# Side-chain replacements at a nanobody interface with a DUF4168 protein

The helical site on the DUF4168 domain-containing protein from an unclassified Gloeocapsa posed a problem of mixed chemistry. Aliphatic side chains lay among charged and amide groups, so a binder had to cover nonpolar surface while compensating any polar group it removed from water. All structures and changes in binding described here were computed, and none was measured.

Target sequence: MYLRRLCYLTLIASLVTYSISISAQSVDEQQINMYAQAALEIETHRQRAYQEIQTILGKTPPPIVCNQPRSYNSLPAAAEKVAISYCQTSENIVEKSGLTVTEFNQITQKISEDQELERRVQNVIIELQKP

Starting nanobody (VHH): QVQLVESGGGLVQAGGSLRLSCAASRRLFIGTSVAWFRQAPGKEREFVAKIEWSGGTTTYGDSVKGRFTISRDKGKNTVYLQMDSLKPEDTAVYYCAAAGLFYYGTRPEDFKYWGQGTQVTVSS

A model of the two together, with the target as the first chain:
């Protein structure tokens, strides 16, 4: 068995990461709602950015991690510009939701490690998508 | 928590077609991607195709682009791989895989849930 750390493969995190101590306590219901709303809004921008970069490259885009500029700064200039714009938009969406970027990224990581939390987030997404 | 069951594999002559199905045990959500990978004996798993569940965005590996089509039926909670113009080099075990929520890569480590695989054999 080898170490597999899930990275933030989506471009949800900003270029600037501030360390904030997060307790081992579960994510509360308000944070789950803010996270789900932000993640849904970011998803539309992510799909658009992915398609644009794929078109520019003529092949599958590499993973783009917004708080890791090396994940996109070697792309052709047109594709890098799309990645930067997506990351700026994503940061703005997170900040408007009431979460810090650090909190958002930490919740993303916690979802990868906690199936019960993932299920709770999915249930909120279902509710948000009802007419 | 998601179980994936592949079906539709078998033996087919070169130039023929097959359609693979991947049924998910529960409803898939926005932010979930489903992919097909394949592995021939002695080779690493190769990305074949991916579909994002909600928006339907598709991505194809270079070796299958133009010949294979990935699709989904939300009502049946099922993903399909239509394989046309099959070649002997398409012979492999085909695996269905689903990413965790909001994971969007195409590498095997980006996928959390895996089916048991279905054999596709293309004879010359």
């Amino acid at each position: 068995m080898y170490l597999r750390r899930l990275c933030y493969l989506t471009l949800i995190a900003s270029l600037v990461t501030y360390s904030i101590s997060i307790s081992a306590q579960s994510v509360d219901e308000q944070q789950i709602n803010m996270y789900a709303q932000a993640a849904l809004e970011i998803e539309t921008h992510r799909q658009r950015a992915y398609q644009e970069i794929q078109t520019i490259l003529g092949k599958t885009p590499p993973p783009i991690v917004c708080n890791q500029p090396r994940s996109y700064n070697s792309l052709p200039a047109a594709a890098e510009k799309v990645a930067i714009s997506y990351c700026q938009t994503s940061e703005n969406i997170v900040e408007k939701s009431g979460l810090t970027v650090t909190e958002f990224n930490q919740i993303t990581q916690k979802i990868s490690e906690d199936q019960e939390l993932e299920r709770r987030v999915q249930n909120v997404i279902i509710e948000l998508q009802k007419p | 928590q998601v179980q994936l069951v592949e079906s539709g594999g078998g033996l087919v002559q070169a130039g023929g077609s097959l359609r693979l199905s991947c049924a998910a045990s529960r409803r898939l959500f926005i932010g979930t991607s489903v992919a097909w990978f394949r592995q021939a004996p002695g080779k690493e798993r190769e990305f074949v195709a991916k579909i994002e569940w909600s928006g339907g965005t598709t991505t194809y590996g270079d070796s299958v682009k133009g010949r294979f089509t990935i699709s989904r039926d939300k009502g049946k909670n099922t993903v399909y791989l239509q394989m046309d113009s099959l070649k002997p080099e398409d012979t492999a075990v085909y695996y269905c895989a689903a990413a965790g929520l909001f994971y969007y890569g195409t590498r095997p480590e980006d996928f959390k849930y895996w089916g048991q695989g279905t054999q596709v054999t293309v004879s010359s």

Numbering ran sequentially along each chain and followed no antibody scheme. At each step, a script made replacements in the best design so far, called the incumbent.

## CDR3 and the surface around target E118

Step 1 made K112→R in CDR3, where the lysine had formed a salt bridge with target E118. Predicted association was favored over the starting design, and the variant became the incumbent. Arginine kept the bridge and added a hydrogen bond to the backbone of target S112, probably because its guanidinium group can donate in several directions at once.

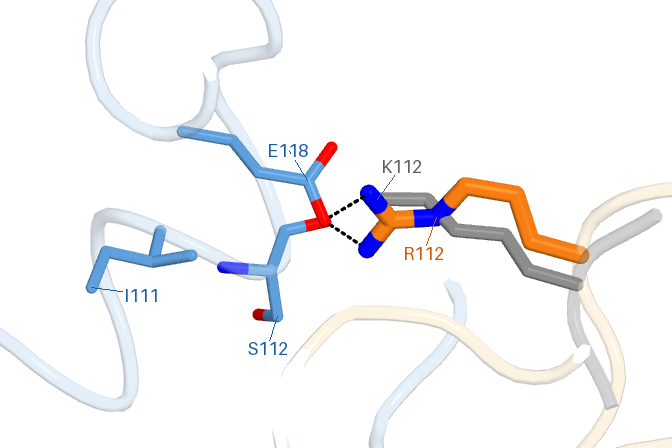
K112→R is shown with the old side chain in gray, the new one in orange, and target I111, S112 and E118 in blue. The close-ups each come from a single predicted structure, whose polar contacts are dashed; the text counts only contacts that most of the models share.

Step 2, R112→I, replaced the arginine that linked target S112 and E118. The predicted strength of binding shrank, and R112 stayed. The variant could not be placed reliably, but isoleucine offers neither a charge nor a side-chain donor, which plausibly explained the loss.

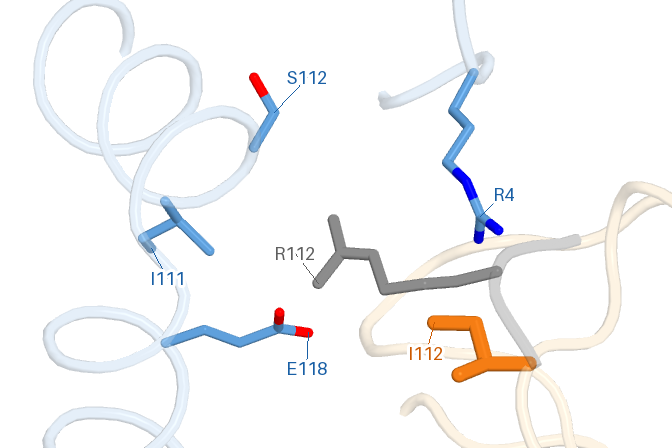
R112→I is shown with target R4, I111, S112 and E118.

Step 3 tested I30→L/Y113→K. In CDR1, I30 had rested against target L40, E43 and Q129, while Y113 in CDR3 had hydrogen-bonded to target E118. The pair was predicted to be neutral for binding and was not kept. Leucine met the same partners, lysine only grazed target Q115, and binder L101 gained contact with target Q122. Either aliphatic isomer apparently suited position 30.

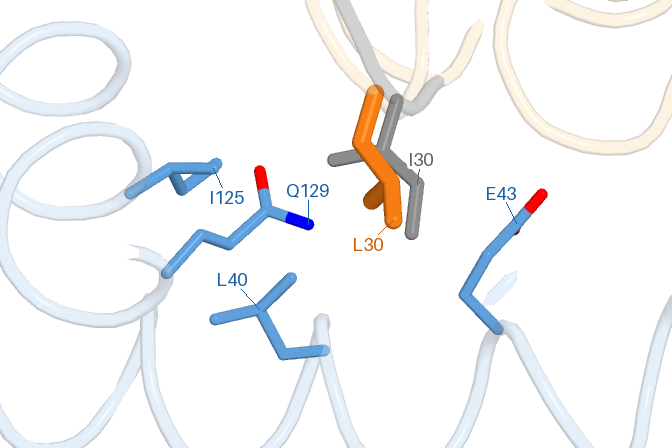
I30→L is shown with target L40, E43, I125 and Q129.

Step 4, Y103→D/R112→Y, replaced a CDR3 tyrosine lying against target L6 and S112 and the arginine bonded to target S112 and E118. The modelled hold on the target became looser, and the incumbent stood. No dependable pose emerged. Losing the salt bridge or adding a carboxylate near an acidic surface could each have contributed.

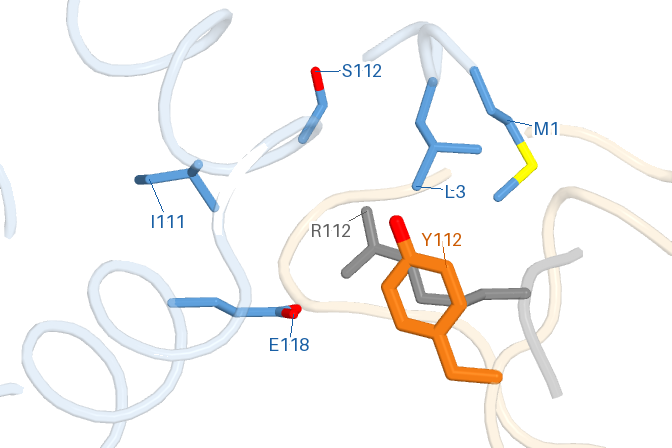
R112→Y is shown with target M1, L3, I111, S112 and E118.

## The CDR2 edge and the CDR3 loop

Step 5 made T59→I in CDR2, where threonine had hydrogen-bonded to target Y50 and touched target T60. The computed verdict was an equivalent binder, so T59 remained. Isoleucine kept only the T60 contact, and binder T57 lost its packing against Y50, suggesting that these interactions contributed little on balance.

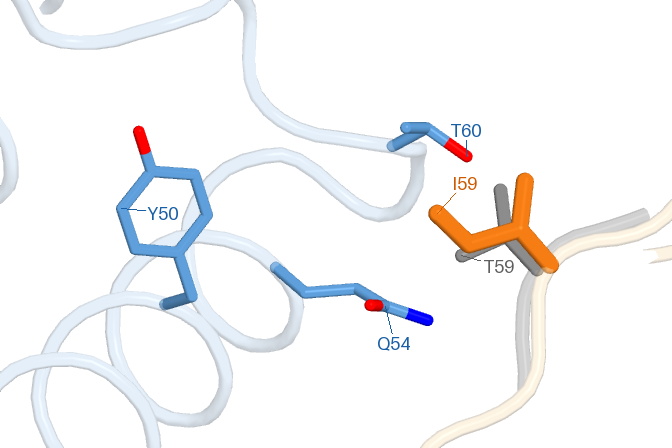
T59→I is shown with target Y50, Q54 and T60.

Step 6 introduced T58→Q/Y104→Q. T58 in CDR2 had only brushed target Q54, whereas Y104 in CDR3 had hydrogen-bonded to target E43 and leaned on target R46. Predicted affinity turned out lower, and both were discarded. The geometry was uncertain, but glutamine may have lacked the reach and flat surface with which tyrosine engaged both charged residues. An effect at position 58 could not be excluded.

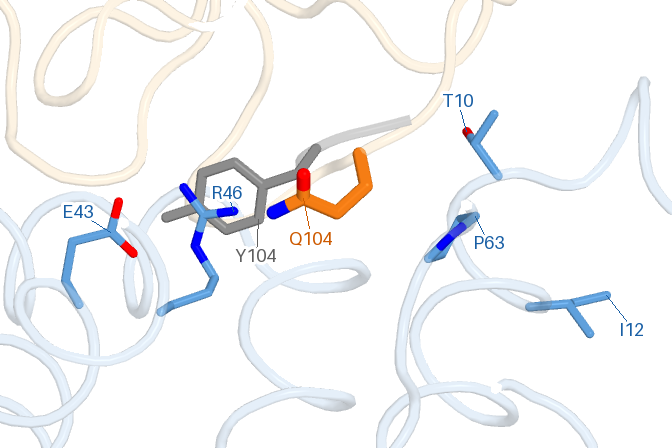
Y104→Q is shown with target T10, I12, E43, R46 and P63.

Step 7, Y113→H, changed only the CDR3 tyrosine bonded to target E118. Modelled association was on par with the incumbent, which was retained. Histidine made no persistent target contact, while binder L101 again reached target Q122. The tyrosine's hydrogen bond seemed dispensable, perhaps because binder R112 already engaged that carboxylate.

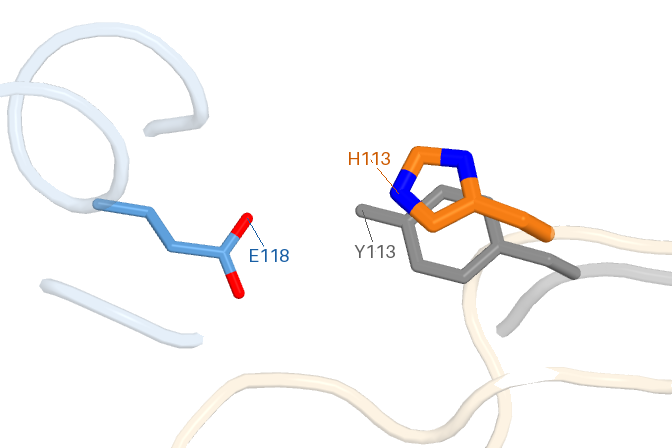
Y113→H is shown with target E118.

Step 8 tested L101→F/R112→Y. In CDR3, L101 had packed against target E118 and V121 and bonded to E118 through its backbone, while R112 had held target S112 and E118. Computed binding strength declined, and the pair was dropped. No trustworthy pose was obtained. Since removing R112 had already been costly on its own, phenylalanine could not be singled out.

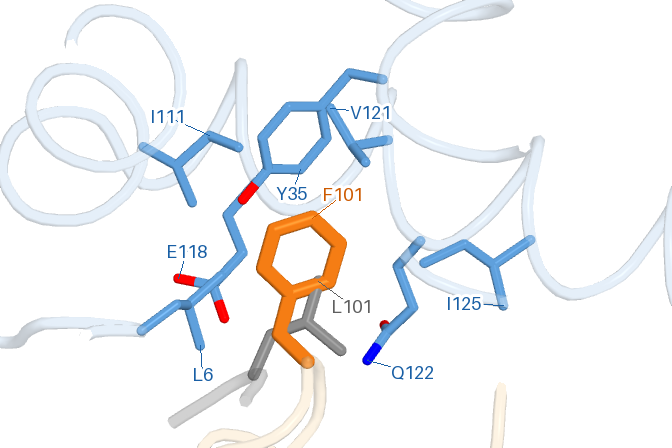
L101→F is shown with target residues including Y35, E118, V121 and I125.

Step 9, L101→N/Y104→R, replaced the leucine beside target E118 and V121 and the tyrosine spanning target E43 and R46. It was predicted to be strongly detrimental to binding and was rejected. The new contacts could not be assigned with confidence. Asparagine may have given up nonpolar packing, and arginine may have been repelled by target R46.

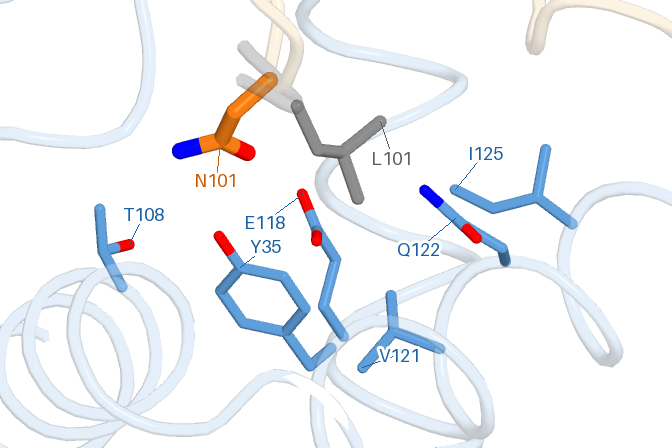
L101→N is laid onto the earlier design's pose, with target residues including E118, V121, Q122 and I125.

## CDR1, CDR2 and the helix bearing target E43

Step 10 made F29→Y/G31→K in CDR1, where F29 had lain against target Q122 and G31 had skimmed target E43. The predicted hold became much looser, and neither was kept. The model gave no reliable arrangement. Lysine might have crowded the site or restricted the loop, although the added hydroxyl at position 29 could also have mattered.

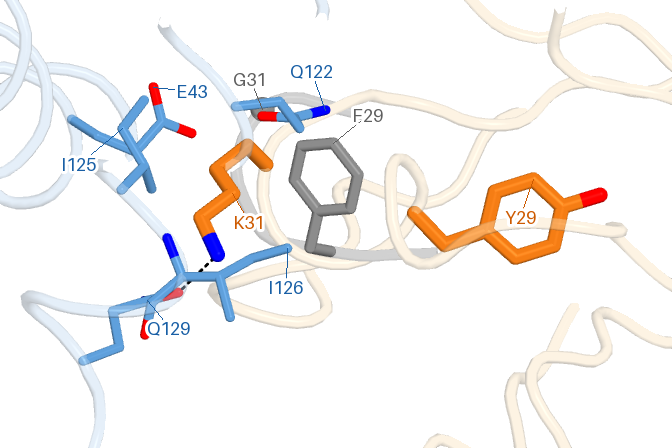
F29→Y/G31→K is shown with target E43, Q122, I125, I126 and Q129.

Step 11, F29→L/G55→W, changed the same phenylalanine beside target Q122 and a CDR2 glycine that had scarcely reached target Q47. The computed verdict was an improved binder, which became the incumbent. L29 packed against target Q122 and I126, while W55 covered target T44 and Q47 and hydrogen-bonded to E43. Binder T57 gained a hydrogen bond to target Q47, and binder Y103 traded target L6 for T108. Tryptophan's broad ring and NH donor plausibly suited this polar helix, though its effect was not separated from leucine's.

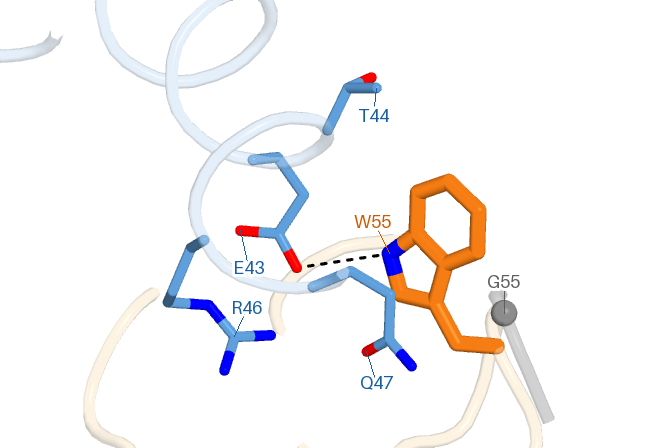
G55→W is shown with target E43, T44, R46 and Q47.

## The central CDR3 contacts and their surroundings

Step 12 introduced L101→I/Y103→M. L101 had contacted target E118 and V121, and Y103 had rested on target T108 and S112. Predicted affinity turned out far higher, and both were carried forward. I101 preserved the backbone hydrogen bond to target E118 and packed against E118 and Q122. M103 met target I111 and S112, and binder R112 added packing against E118. Flexible methionine and branched isoleucine may together have seated the loop better, but these modest contact changes did not fully explain so large a gain.

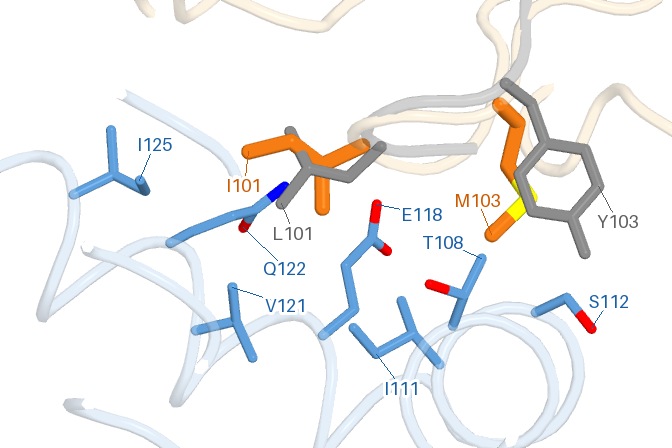
L101→I/Y103→M is shown with target residues including I111, S112, E118 and Q122.

Step 13 tested T57→P/Y113→R. T57 in CDR2 had bonded to target Q47 and touched Y50, and Y113 had bonded to target E118. Predicted association matched that of the incumbent, which stayed. Proline kept the Y50 contact, and arginine merely brushed target Q115. Binder W55 exchanged target E43 and T44 for Y50 and Q51, while binder F102 lost target Y35. The new packing may have offset the losses.

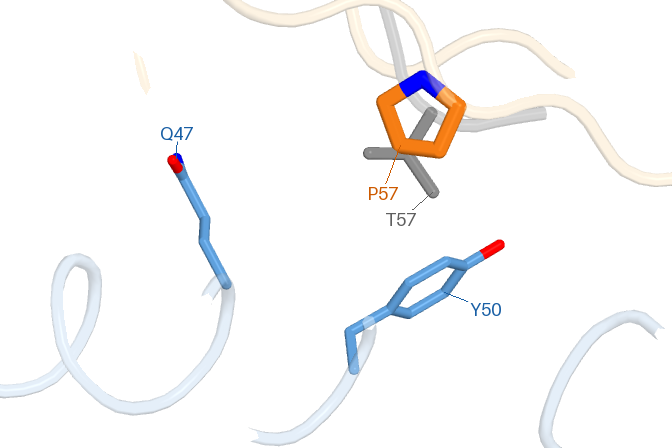
T57→P is shown with target Q47 and Y50.

Step 14, G31→H/M103→N, replaced the CDR1 glycine near target E43 and the methionine against target I111 and S112. Modelled binding strength shrank sharply, and the variant was discarded. The pose shifted, with H31 meeting target L40 and I125 and N103 lacking a stable partner. Binder I30 moved from target L40 and E43 to Q122 and I125, binder L29 lost target I126, and binder E52 gained a hydrogen bond to target Q47. Added bulk in CDR1, lost nonpolar contact in CDR3, or both probably displaced the binder.

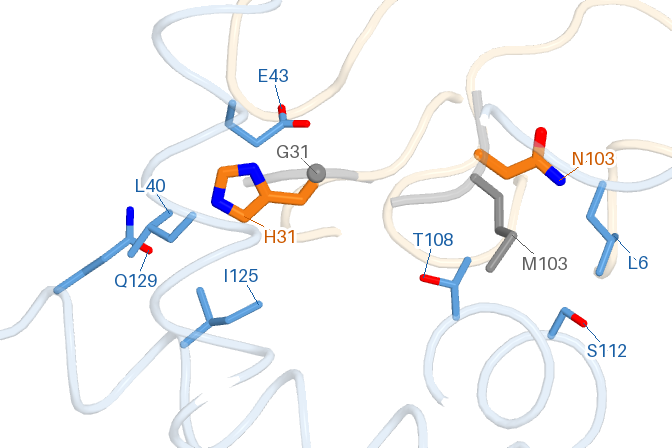
G31→H/M103→N is shown with target residues including L40, E43, S112 and I125.

Step 15 made V34→M/A99→S. V34 in CDR1 had made no lasting target contact, and A99 in CDR3 had only grazed target E118. The pair was computed to be neutral for binding and was not adopted. Both positions remained peripheral, which probably explained the tolerance, although target E118 lost its packing with binder R112 and its hydrogen bond with binder Y113.

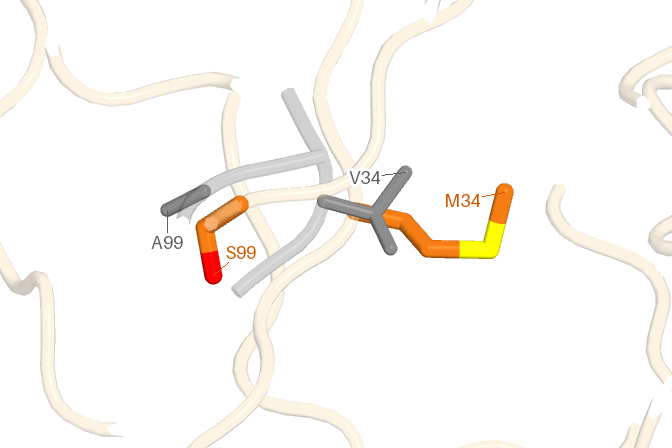
V34→M/A99→S is shown with no target residue close enough to be drawn.

Step 16 tested T58→P/M103→F. In this incumbent, the T58 backbone had hydrogen-bonded to target Y50, and M103 had touched target I111 and S112. The predicted hold was looser, and the incumbent stood. Proline made no consistent target contact, and phenylalanine retained only S112. Binder T57 and F102 also lost packing against target Y50 and Y35, respectively. Proline may have disturbed the CDR2 backbone, or the rigid aromatic ring may have fitted less well than methionine.

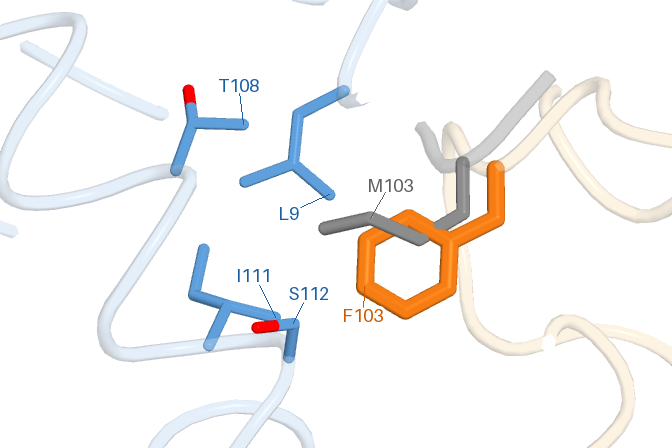
M103→F is shown with target L9, T108, I111 and S112.

## The whole interface

The best design arose at step 12 and carried F29→L/G55→W/L101→I/Y103→M/K112→R. It was predicted to bind far better than the starting nanobody, and its interface was modelled with confidence.

Final sequence: QVQLVESGGGLVQAGGSLRLSCAASRRLLIGTSVAWFRQAPGKEREFVAKIEWSWGTTTYGDSVKGRFTISRDKGKNTVYLQMDSLKPEDTAVYYCAAAGIFMYGTRPEDFRYWGQGTQVTVSS

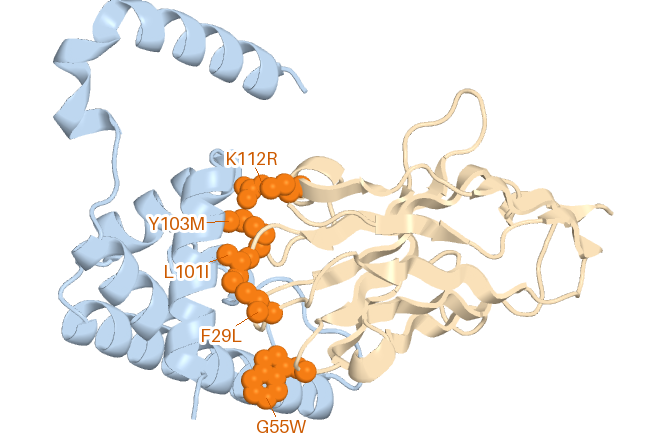
The final complex is shown with the target in pale blue, the binder in pale orange, and side chains differing from the start as orange spheres.

The predictions favored a nonpolar CDR3 segment flanked by polar anchors. Binder I101 lay against target E118 and Q122, F102 against target Y35, A39, E43 and I125, and flexible M103 against target I111 and S112. Binder Y104 spanned target E43 and R46, while arginine at 112, the only gain isolated by a single replacement, joined target E118 to the backbone of I111 and S112. The favored CDR1 presented aliphatic side chains at 29 and 30 to target I126 and L40, and the favored CDR2 offered target E43 a large aromatic donor at 55.

Binder positions 34, 57, 59, 99 and 113 tolerated the replacements tried. The predictions argued against removing R112 and, on the evidence of paired replacements only, against bulk at 31, proline at 58, small polar side chains at 101 or 103, and loss of the tyrosine at 104.